Interviewer: The target is a MaoC-like domain-containing protein from Lactobacillales: MKIYKQINERDLVNYLKISYDTNPLHSLEQPIIPGNLLLYLLEKMYQKTYQEQLTYLKVTFFSPAVLQEILCFDFNQKTFQINDTNQKMILKGVWNK

The starting nanobody, numbered sequentially like the target, is: QVKLQESGGGLVQPGESLTLSCAVSVRDFSANILGWYRQAPGKQREMVASIDGSGNKNYLDSVKGRFTVSRDNTKNTVKLQMNSLKPEDTAIYYCNARDVRGREVTGYWGQGTQVTVSS

Predicted structure:
């Protein structure tokens, strides 16, 4: 499954309200997208696609992503990864239901 | 390996209270970020509350002031005190633990406990 998504200011603001994330990198003029926001979106996409819950995930973060980047969410029932449009690895991991 | 066991769910009337508890079997409980998620029928699972190793707490806006998360690092438990329950709080509640080690994050969810608030 591949989903291309641009993370906009609304997504970031809604996440920060829920998480109370105070990391200053998320408040810069070109904010770094919180890694937990990316995981939250992956979980939502998984649940929508497969209609089932995760019991476990393990993720490795490689590179930061900044707001307004178009990201490729590539996943199946066993593995996931996020790349930018230049194939730069943002994160990858495994999950279990 | 890691085990999360929720308890304390049940059927209550609006305005009543429940306390959920989760026993967490992990190697380094005090370093884990702990939390509670919920999923109502037909909706996606959402974070309700979290508590980090330093005791910082976060809440979903709709439960703020009504729900309190706490942890006991000697008993390896996380609790969710739910006061002033409403029908919209009806959901399966899942315990969550997140272990952060450098660039790696490992997350675990339990099997869930049902909370039903009659309408």
């Amino acid at each position: 499954m591949k989903i291309y998504k641009q993370i906009n200011e609304r997504d970031l603001v809604n996440y920060l309200k829920i998480s109370y994330d105070t990391n200053p990198l998320h408040s810069l003029e070109q904010p770094i997208i919180p890694g937990n926001l990316l995981l939250y979106l992956l979980e939502k996409m998984y649940q929508k696609t497969y209609q089932e819950q995760l019991t476990y995930l393990k993720v490795t973060f490689f590179s930061p992503a900044v707001l307004q980047e178009i990201l490729c969410f590539d996943f199946n029932q066993k593995t996931f990864q996020i790349n930018d449009t230049n194939q730069k690895m943002i994160l990858k991991g495994v999950w279990n239901k | 390996q890691v085990k999360l066991q929720e308890s304390g769910g049940g059927l209550v009337q609006p305005g009543e209270s429940l306390t959920l508890s989760c026993a967490v079997s992990v190697r380094d409980f005090s370093a884990n970020i702990l939390g509670w998620y919920r999923q109502a029928p037909g909706k996606q699972r959402e974070m309700v509350a979290s508590i980090d190793g330093s005791g910082n707490k976060n809440y979903l806006d709709s439960v703020k002031g009504r729900f309190t998360v706490s942890r006991d690092n000697t008993k390896n438990t996380v609790k969710l005190q739910m006061n002033s329950l409403k029908p919209e709080d009806t959901a399966i509640y899942y315990c969550n633990a997140r272990d952060v080690r450098g660039r790696e994050v490992t997350g675990y969810w339990g099997q869930g406990t049902q909370v039903t608030v009659s309408s």

Designer: All structures and effects here are computed predictions, untested by experiment.

Interviewer: My colleague thinks the binder mutation G107K weakens binding. Does it?

Designer: No, predicted binding is stronger, and this design becomes the incumbent. The CDR3 glycine offers only a backbone hydrogen bond to target L57. Lysine keeps it, packs against L57 and replaces binder R45 in a salt bridge with target E43. Having a side chain to fill that space may matter more than its charge.

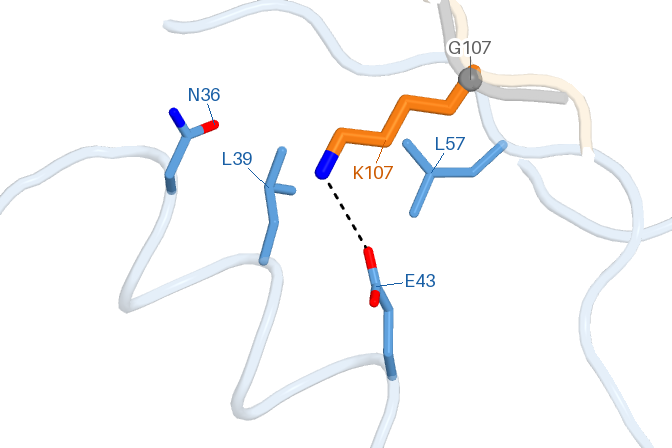
G107K near target N36, L39, E43 and L57, with the old side chain gray, the new one orange and target residues blue. Each close-up shows one of several predicted models, with close polar atoms joined by dashes; the discussion ignores those that don't recur across predictions.

Interviewer: If I introduce R98G/R103W/E104T, does binding go down?

Designer: No, it is predicted to hold steady, so the incumbent stays. In CDR3, W103 keeps the backbone bond to target F61 but loses arginine's packing there, and G98 gives up a faint contact with target N36. T104 hydrogen-bonds to target T60 and touches target K58, perhaps compensating.

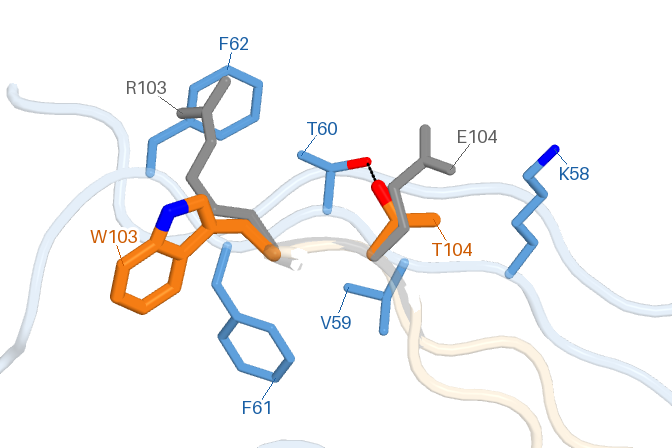
R103W/E104T beside target K58, T60 and F61.

Interviewer: Is Y59N an upgrade?

Designer: No, more of a predicted sidegrade. Either side chain at this CDR2 position only grazes target Y20, so there seems little to gain or lose.

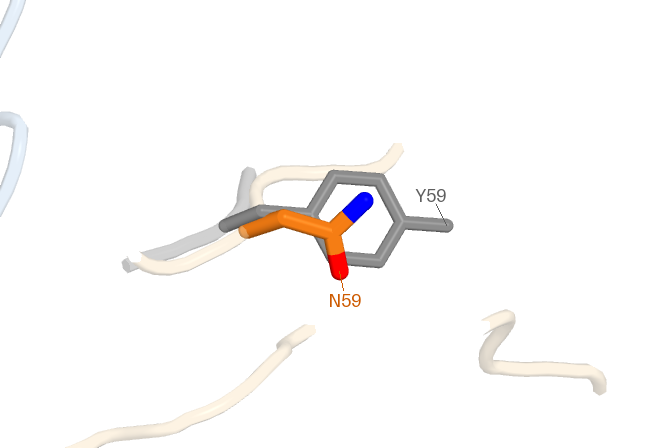
Y59N, with no target residue close enough to draw.

Interviewer: Is it true that Y59F/R98F/Y108F binds more poorly than the incumbent?

Designer: Yes, far more poorly in the model. F98 settles against target N36, F108 stays on target Y56, and F59 has no lasting contact. The binder's framework loses two contacts, Q39 with target Q47 and Q44 with target Y40. That may contribute, but no single mutation can be blamed.

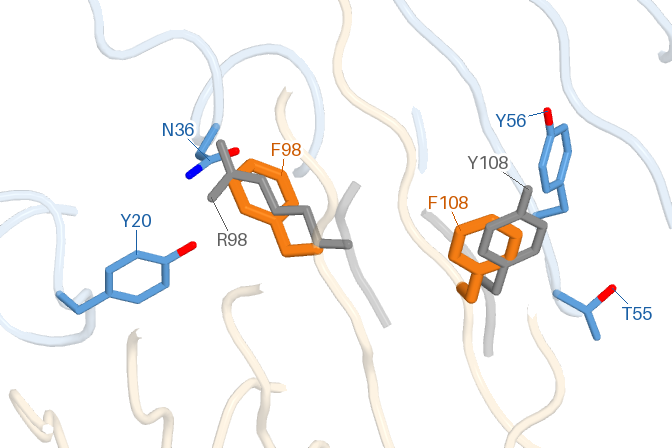
R98F/Y108F with target Y20, N36, T55 and Y56.

Interviewer: Does binding drop with Y59H/T106W/Y108N?

Designer: Yes, predicted binding drops sharply. Binder T106 and Y108 both rest against target Y56 in the incumbent, and changing them together may disrupt that fit. The variant cannot be placed reliably, so its contacts are unknown.

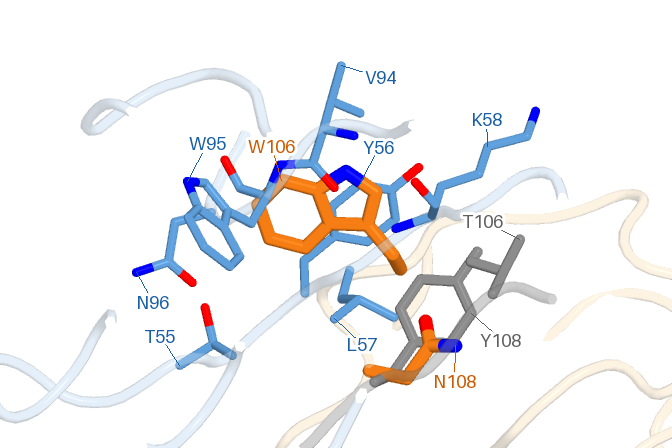
T106W/Y108N laid onto the incumbent's pose, near target Y56, K58 and W95.

Interviewer: Would T106K be an upgrade?

Designer: No, a predicted downgrade. Lysine keeps the contact with target Y56 and reaches target K58, while binder Q39 loses its hydrogen bond to target Q47. Bringing two positive charges together may be the cost.

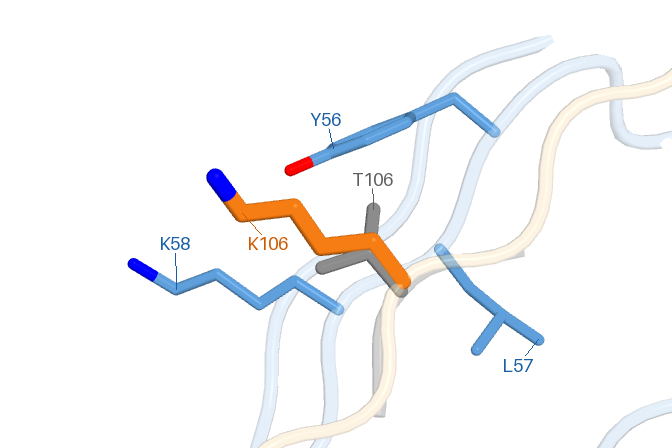
T106K beside target Y56, L57 and K58.

Interviewer: My colleague expects G53S to weaken binding. Your opinion?

Designer: Computed binding is comparable. Neither glycine nor serine at this CDR2 position stays in touch with the target, so the added hydroxyl has no partner there.

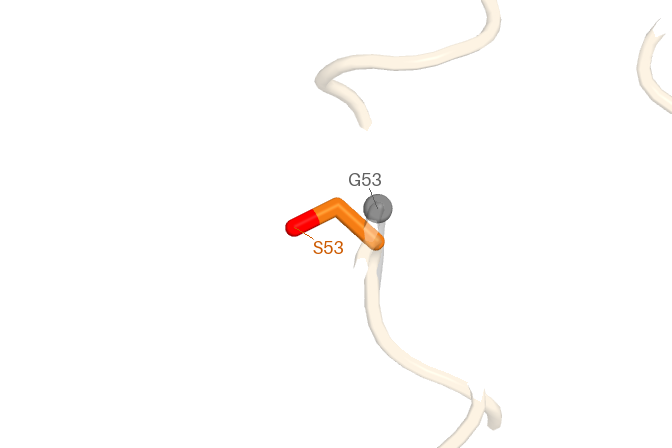
G53S, with no target residue near enough to show.

Interviewer: So if I introduce V105P/K107L/Y108H, does binding go down?

Designer: Yes, it falls steeply in the prediction, and no trustworthy pose emerges. The original residues touch target F61, L57 and Y56, respectively. Binder V105 also pairs its backbone with target V59, and proline, lacking an amide hydrogen, could spoil that pairing. The other mutations may contribute too.

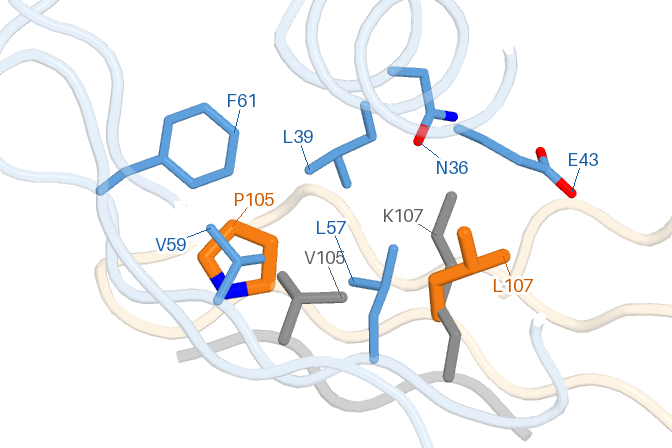
V105P/K107L with target E43, L57, V59 and F61.

Interviewer: Is R103K/E104N/V105F an improvement?

Designer: No, a large predicted downgrade. The backbone bonds survive, N104 hydrogen-bonds to target T60, and F105 lies against target V59 as well as F61. However, binder Q39, Q44 and T106 lose their respective contacts with target Q47, Y40 and Y56. The bulky ring might shift the binder, though its effect isn't isolated.

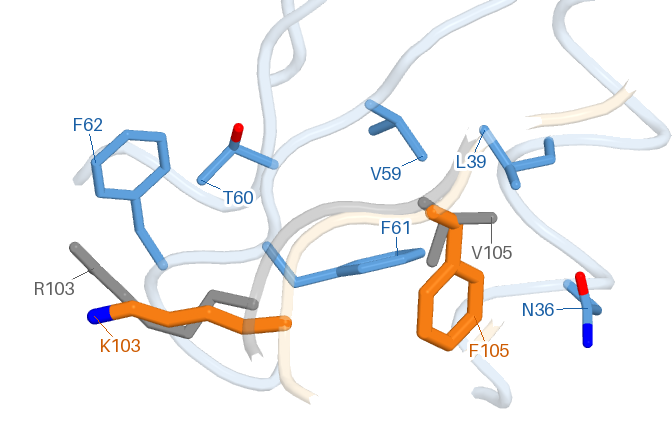
R103K/V105F near target L39, V59 and F61.

Interviewer: Does E104K/V105Q/Y108F bind more poorly, as my colleague suspects?

Designer: Yes, predicted binding is much weaker. The new residues still touch target T60, F61 and Y56, but the framework contacts with target Q47 and Y40 disappear. Polar glutamine may suit the F61 ring poorly, and K104 may be repelled by target K58.

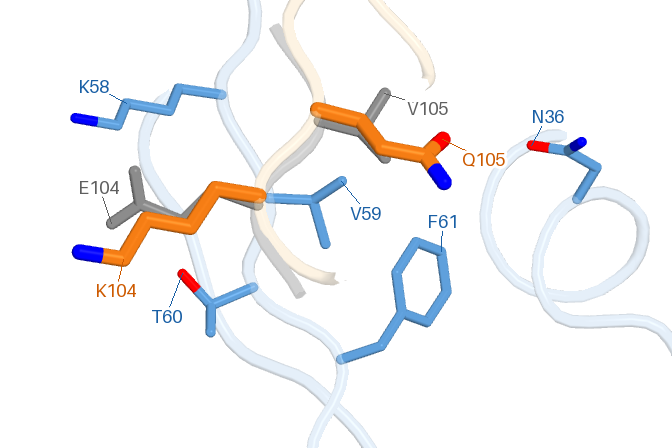
E104K/V105Q beside target K58, V59, T60 and F61.

Interviewer: With R103N, does binding fall?

Designer: No, it holds steady in the model. Asparagine keeps the backbone pairing with target F61 and trades arginine's packing for another hydrogen bond to that residue's backbone, apparently an even exchange.

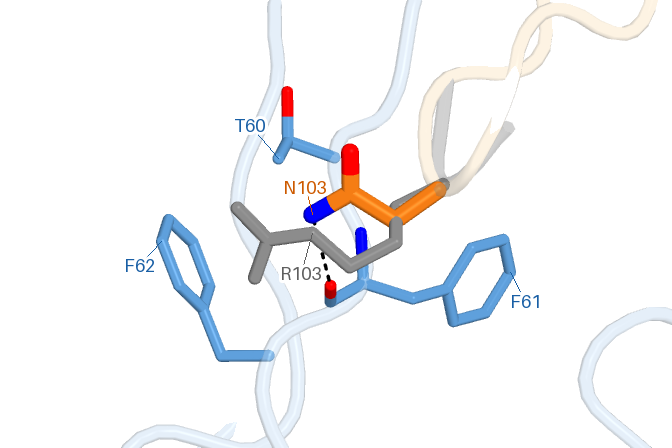
R103N beside target T60, F61 and F62.

Interviewer: Is Y59P/R103L/E104F an upgrade?

Designer: No, a severe predicted downgrade, with no dependable placement on the target. In the incumbent, R103 and E104 lie along target F61 and T60, while Y59 hardly reaches target Y20. Proline might distort the binder, or two greasy side chains might suit this stretch poorly.

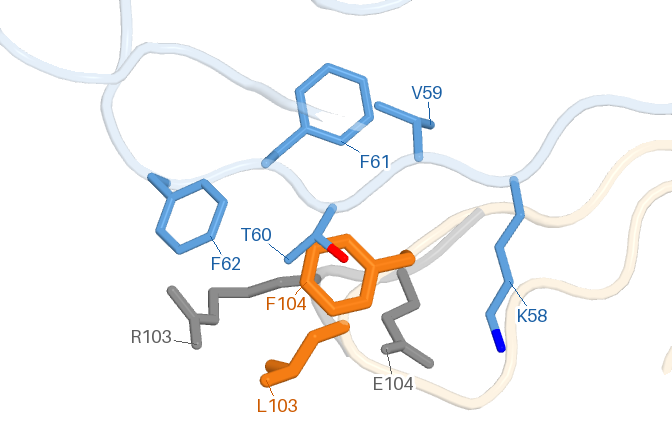
R103L/E104F laid onto the incumbent's pose, near target K58, T60 and F61.

Interviewer: My colleague thinks A31R/R98K/K107Q binds less well. Is that so?

Designer: No, predicted binding is comparable. R31 in CDR1 makes no lasting contact, and K98, like arginine, just brushes target N36. Q107 keeps the backbone bond and packing with target L57, while binder R45 takes back the salt bridge to target E43. The charge at 107 therefore looks dispensable.

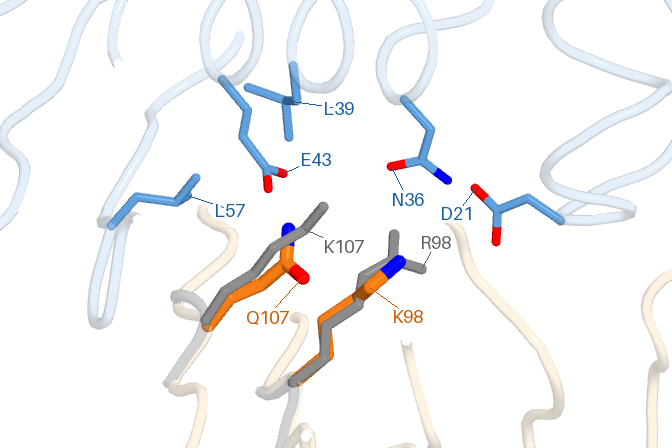
R98K/K107Q with target N36, E43 and L57.

Interviewer: If I put in T106I, does binding go down?

Designer: No, it is expected to stay level. Isoleucine touches target Y56 and K58, and binder Q39 loses its bond to target Q47, just as with T106K. The matching contacts suggest that lysine's penalty comes from its charge.

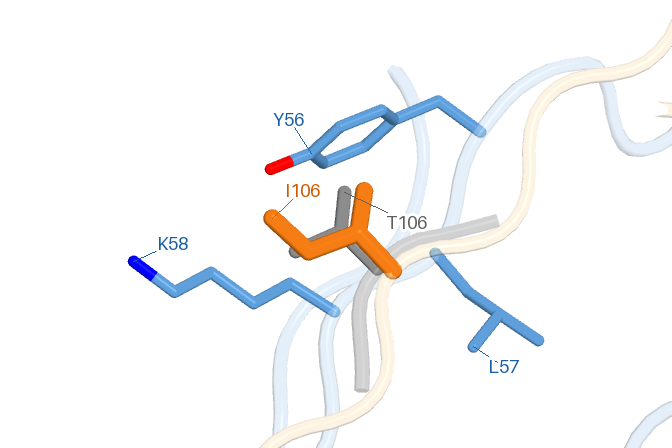
T106I beside target Y56, L57 and K58.

Interviewer: Is N32Y/R98E/D99L an upgrade?

Designer: Yes, a predicted upgrade, and these mutations join G107K in the new incumbent. None of the new residues, in CDR1 and CDR3, keeps contact with the target, and R98's faint touch on target N36 is gone. Binder K107 now hydrogen-bonds to N36, leaving target E43 to binder R45. That rearrangement also appears with R98G/R103W/E104T without benefit, so the contacts don't explain the gain.

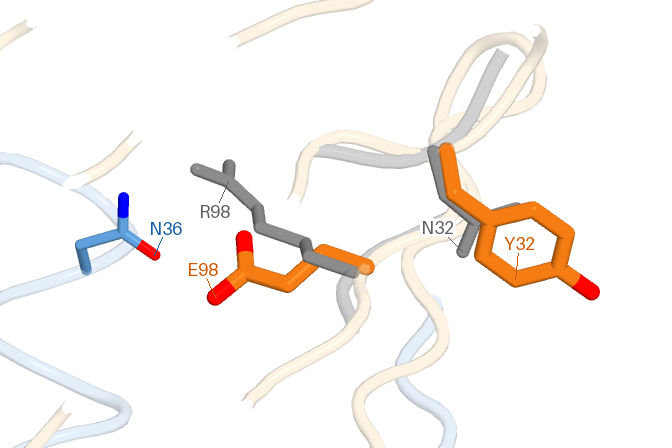
N32Y/R98E with target N36.

Interviewer: Is it true that Y59Q/V105L/Y108D binds more poorly than this incumbent?

Designer: No, modelled binding is similar, so the incumbent stands. L105 keeps valine's backbone bond to target V59 and packs against both V59 and F61, suggesting that a slightly larger aliphatic group fits. D108 still meets target Y56 and Q59 still skims target Y20, though binder W109 slips off target L57.

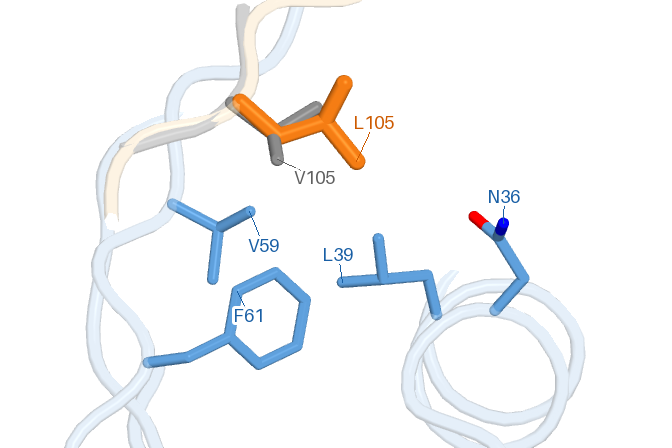
V105L among target N36, L39, V59 and F61.

Interviewer: Does binding drop with R103F?

Designer: No, the prediction holds steady. Phenylalanine reproduces both the backbone bond and the packing with target F61, so arginine's charge seems unnecessary.

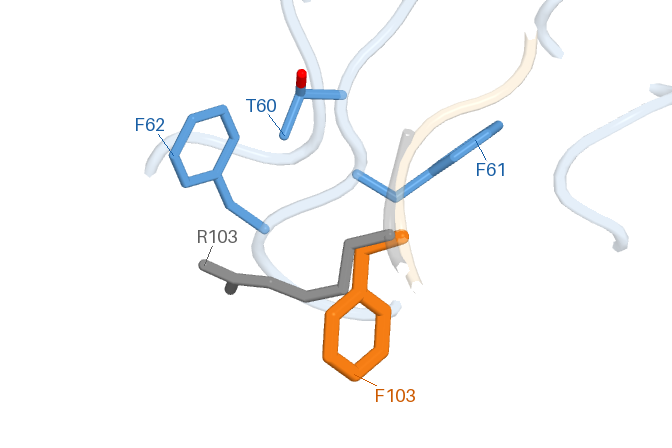
R103F beside target T60, F61 and F62.

Interviewer: Is K107M an upgrade?

Designer: No, a predicted sidegrade. Methionine loses the hydrogen bond to target N36 but retains the backbone bond and packing with target L57. As with glutamine, a long, flexible side chain appears sufficient.

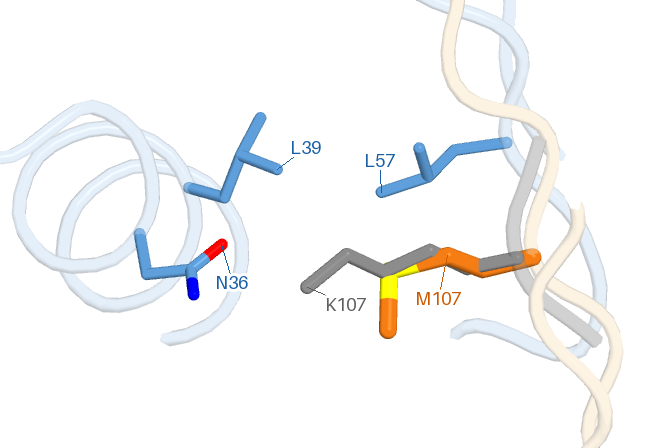
K107M near target N36, L39 and L57.

Interviewer: Which design comes out best overall?

Designer: The one carrying N32Y/R98E/D99L/G107K, which has a confidently modelled interface and is predicted to bind far better than the start: QVKLQESGGGLVQPGESLTLSCAVSVRDFSAYILGWYRQAPGKQREMVASIDGSGNKNYLDSVKGRFTVSRDNTKNTVKLQMNSLKPEDTAIYYCNAELVRGREVTKYWGQGTQVTVSS

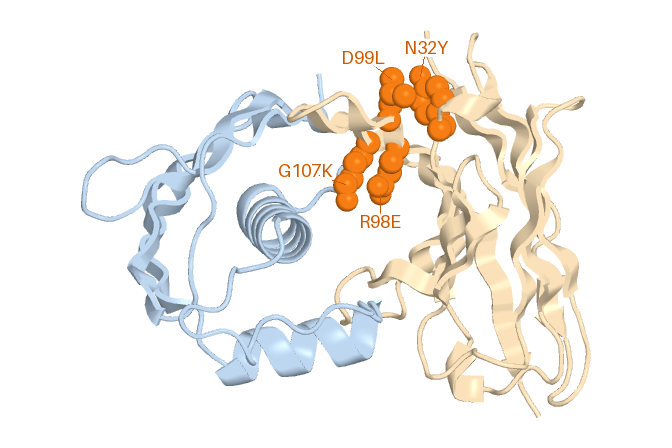
The final complex, with the target pale blue, the binder pale orange and side chains that differ from the start as orange spheres.

Interviewer: What does this target want from a binder?

Designer: The predictions favor a strand laid along the target's own, with binder 103, 105, 107 and 109 bonded backbone to backbone with target F61, V59, L57 and T55. The framework supports it, with Q39 bonding to target Q47 and Q53, Q44 resting on target Y40 and K44, and R45 pairing with target E43.

Among binder side chains, they favor a long one over glycine at 107, valine or leucine at 105, and uncharged threonine or isoleucine at 106. Position 103 is permissive, while E104 forms a salt bridge with target K58 in the best design. N32Y/R98E/D99L helps as a set.

They disfavor lysine at 106. Proline at 59 or 105, phenylalanine or glutamine at 105, and phenylalanine at 108 also warrant caution, although their poor predictions all come from combined mutations.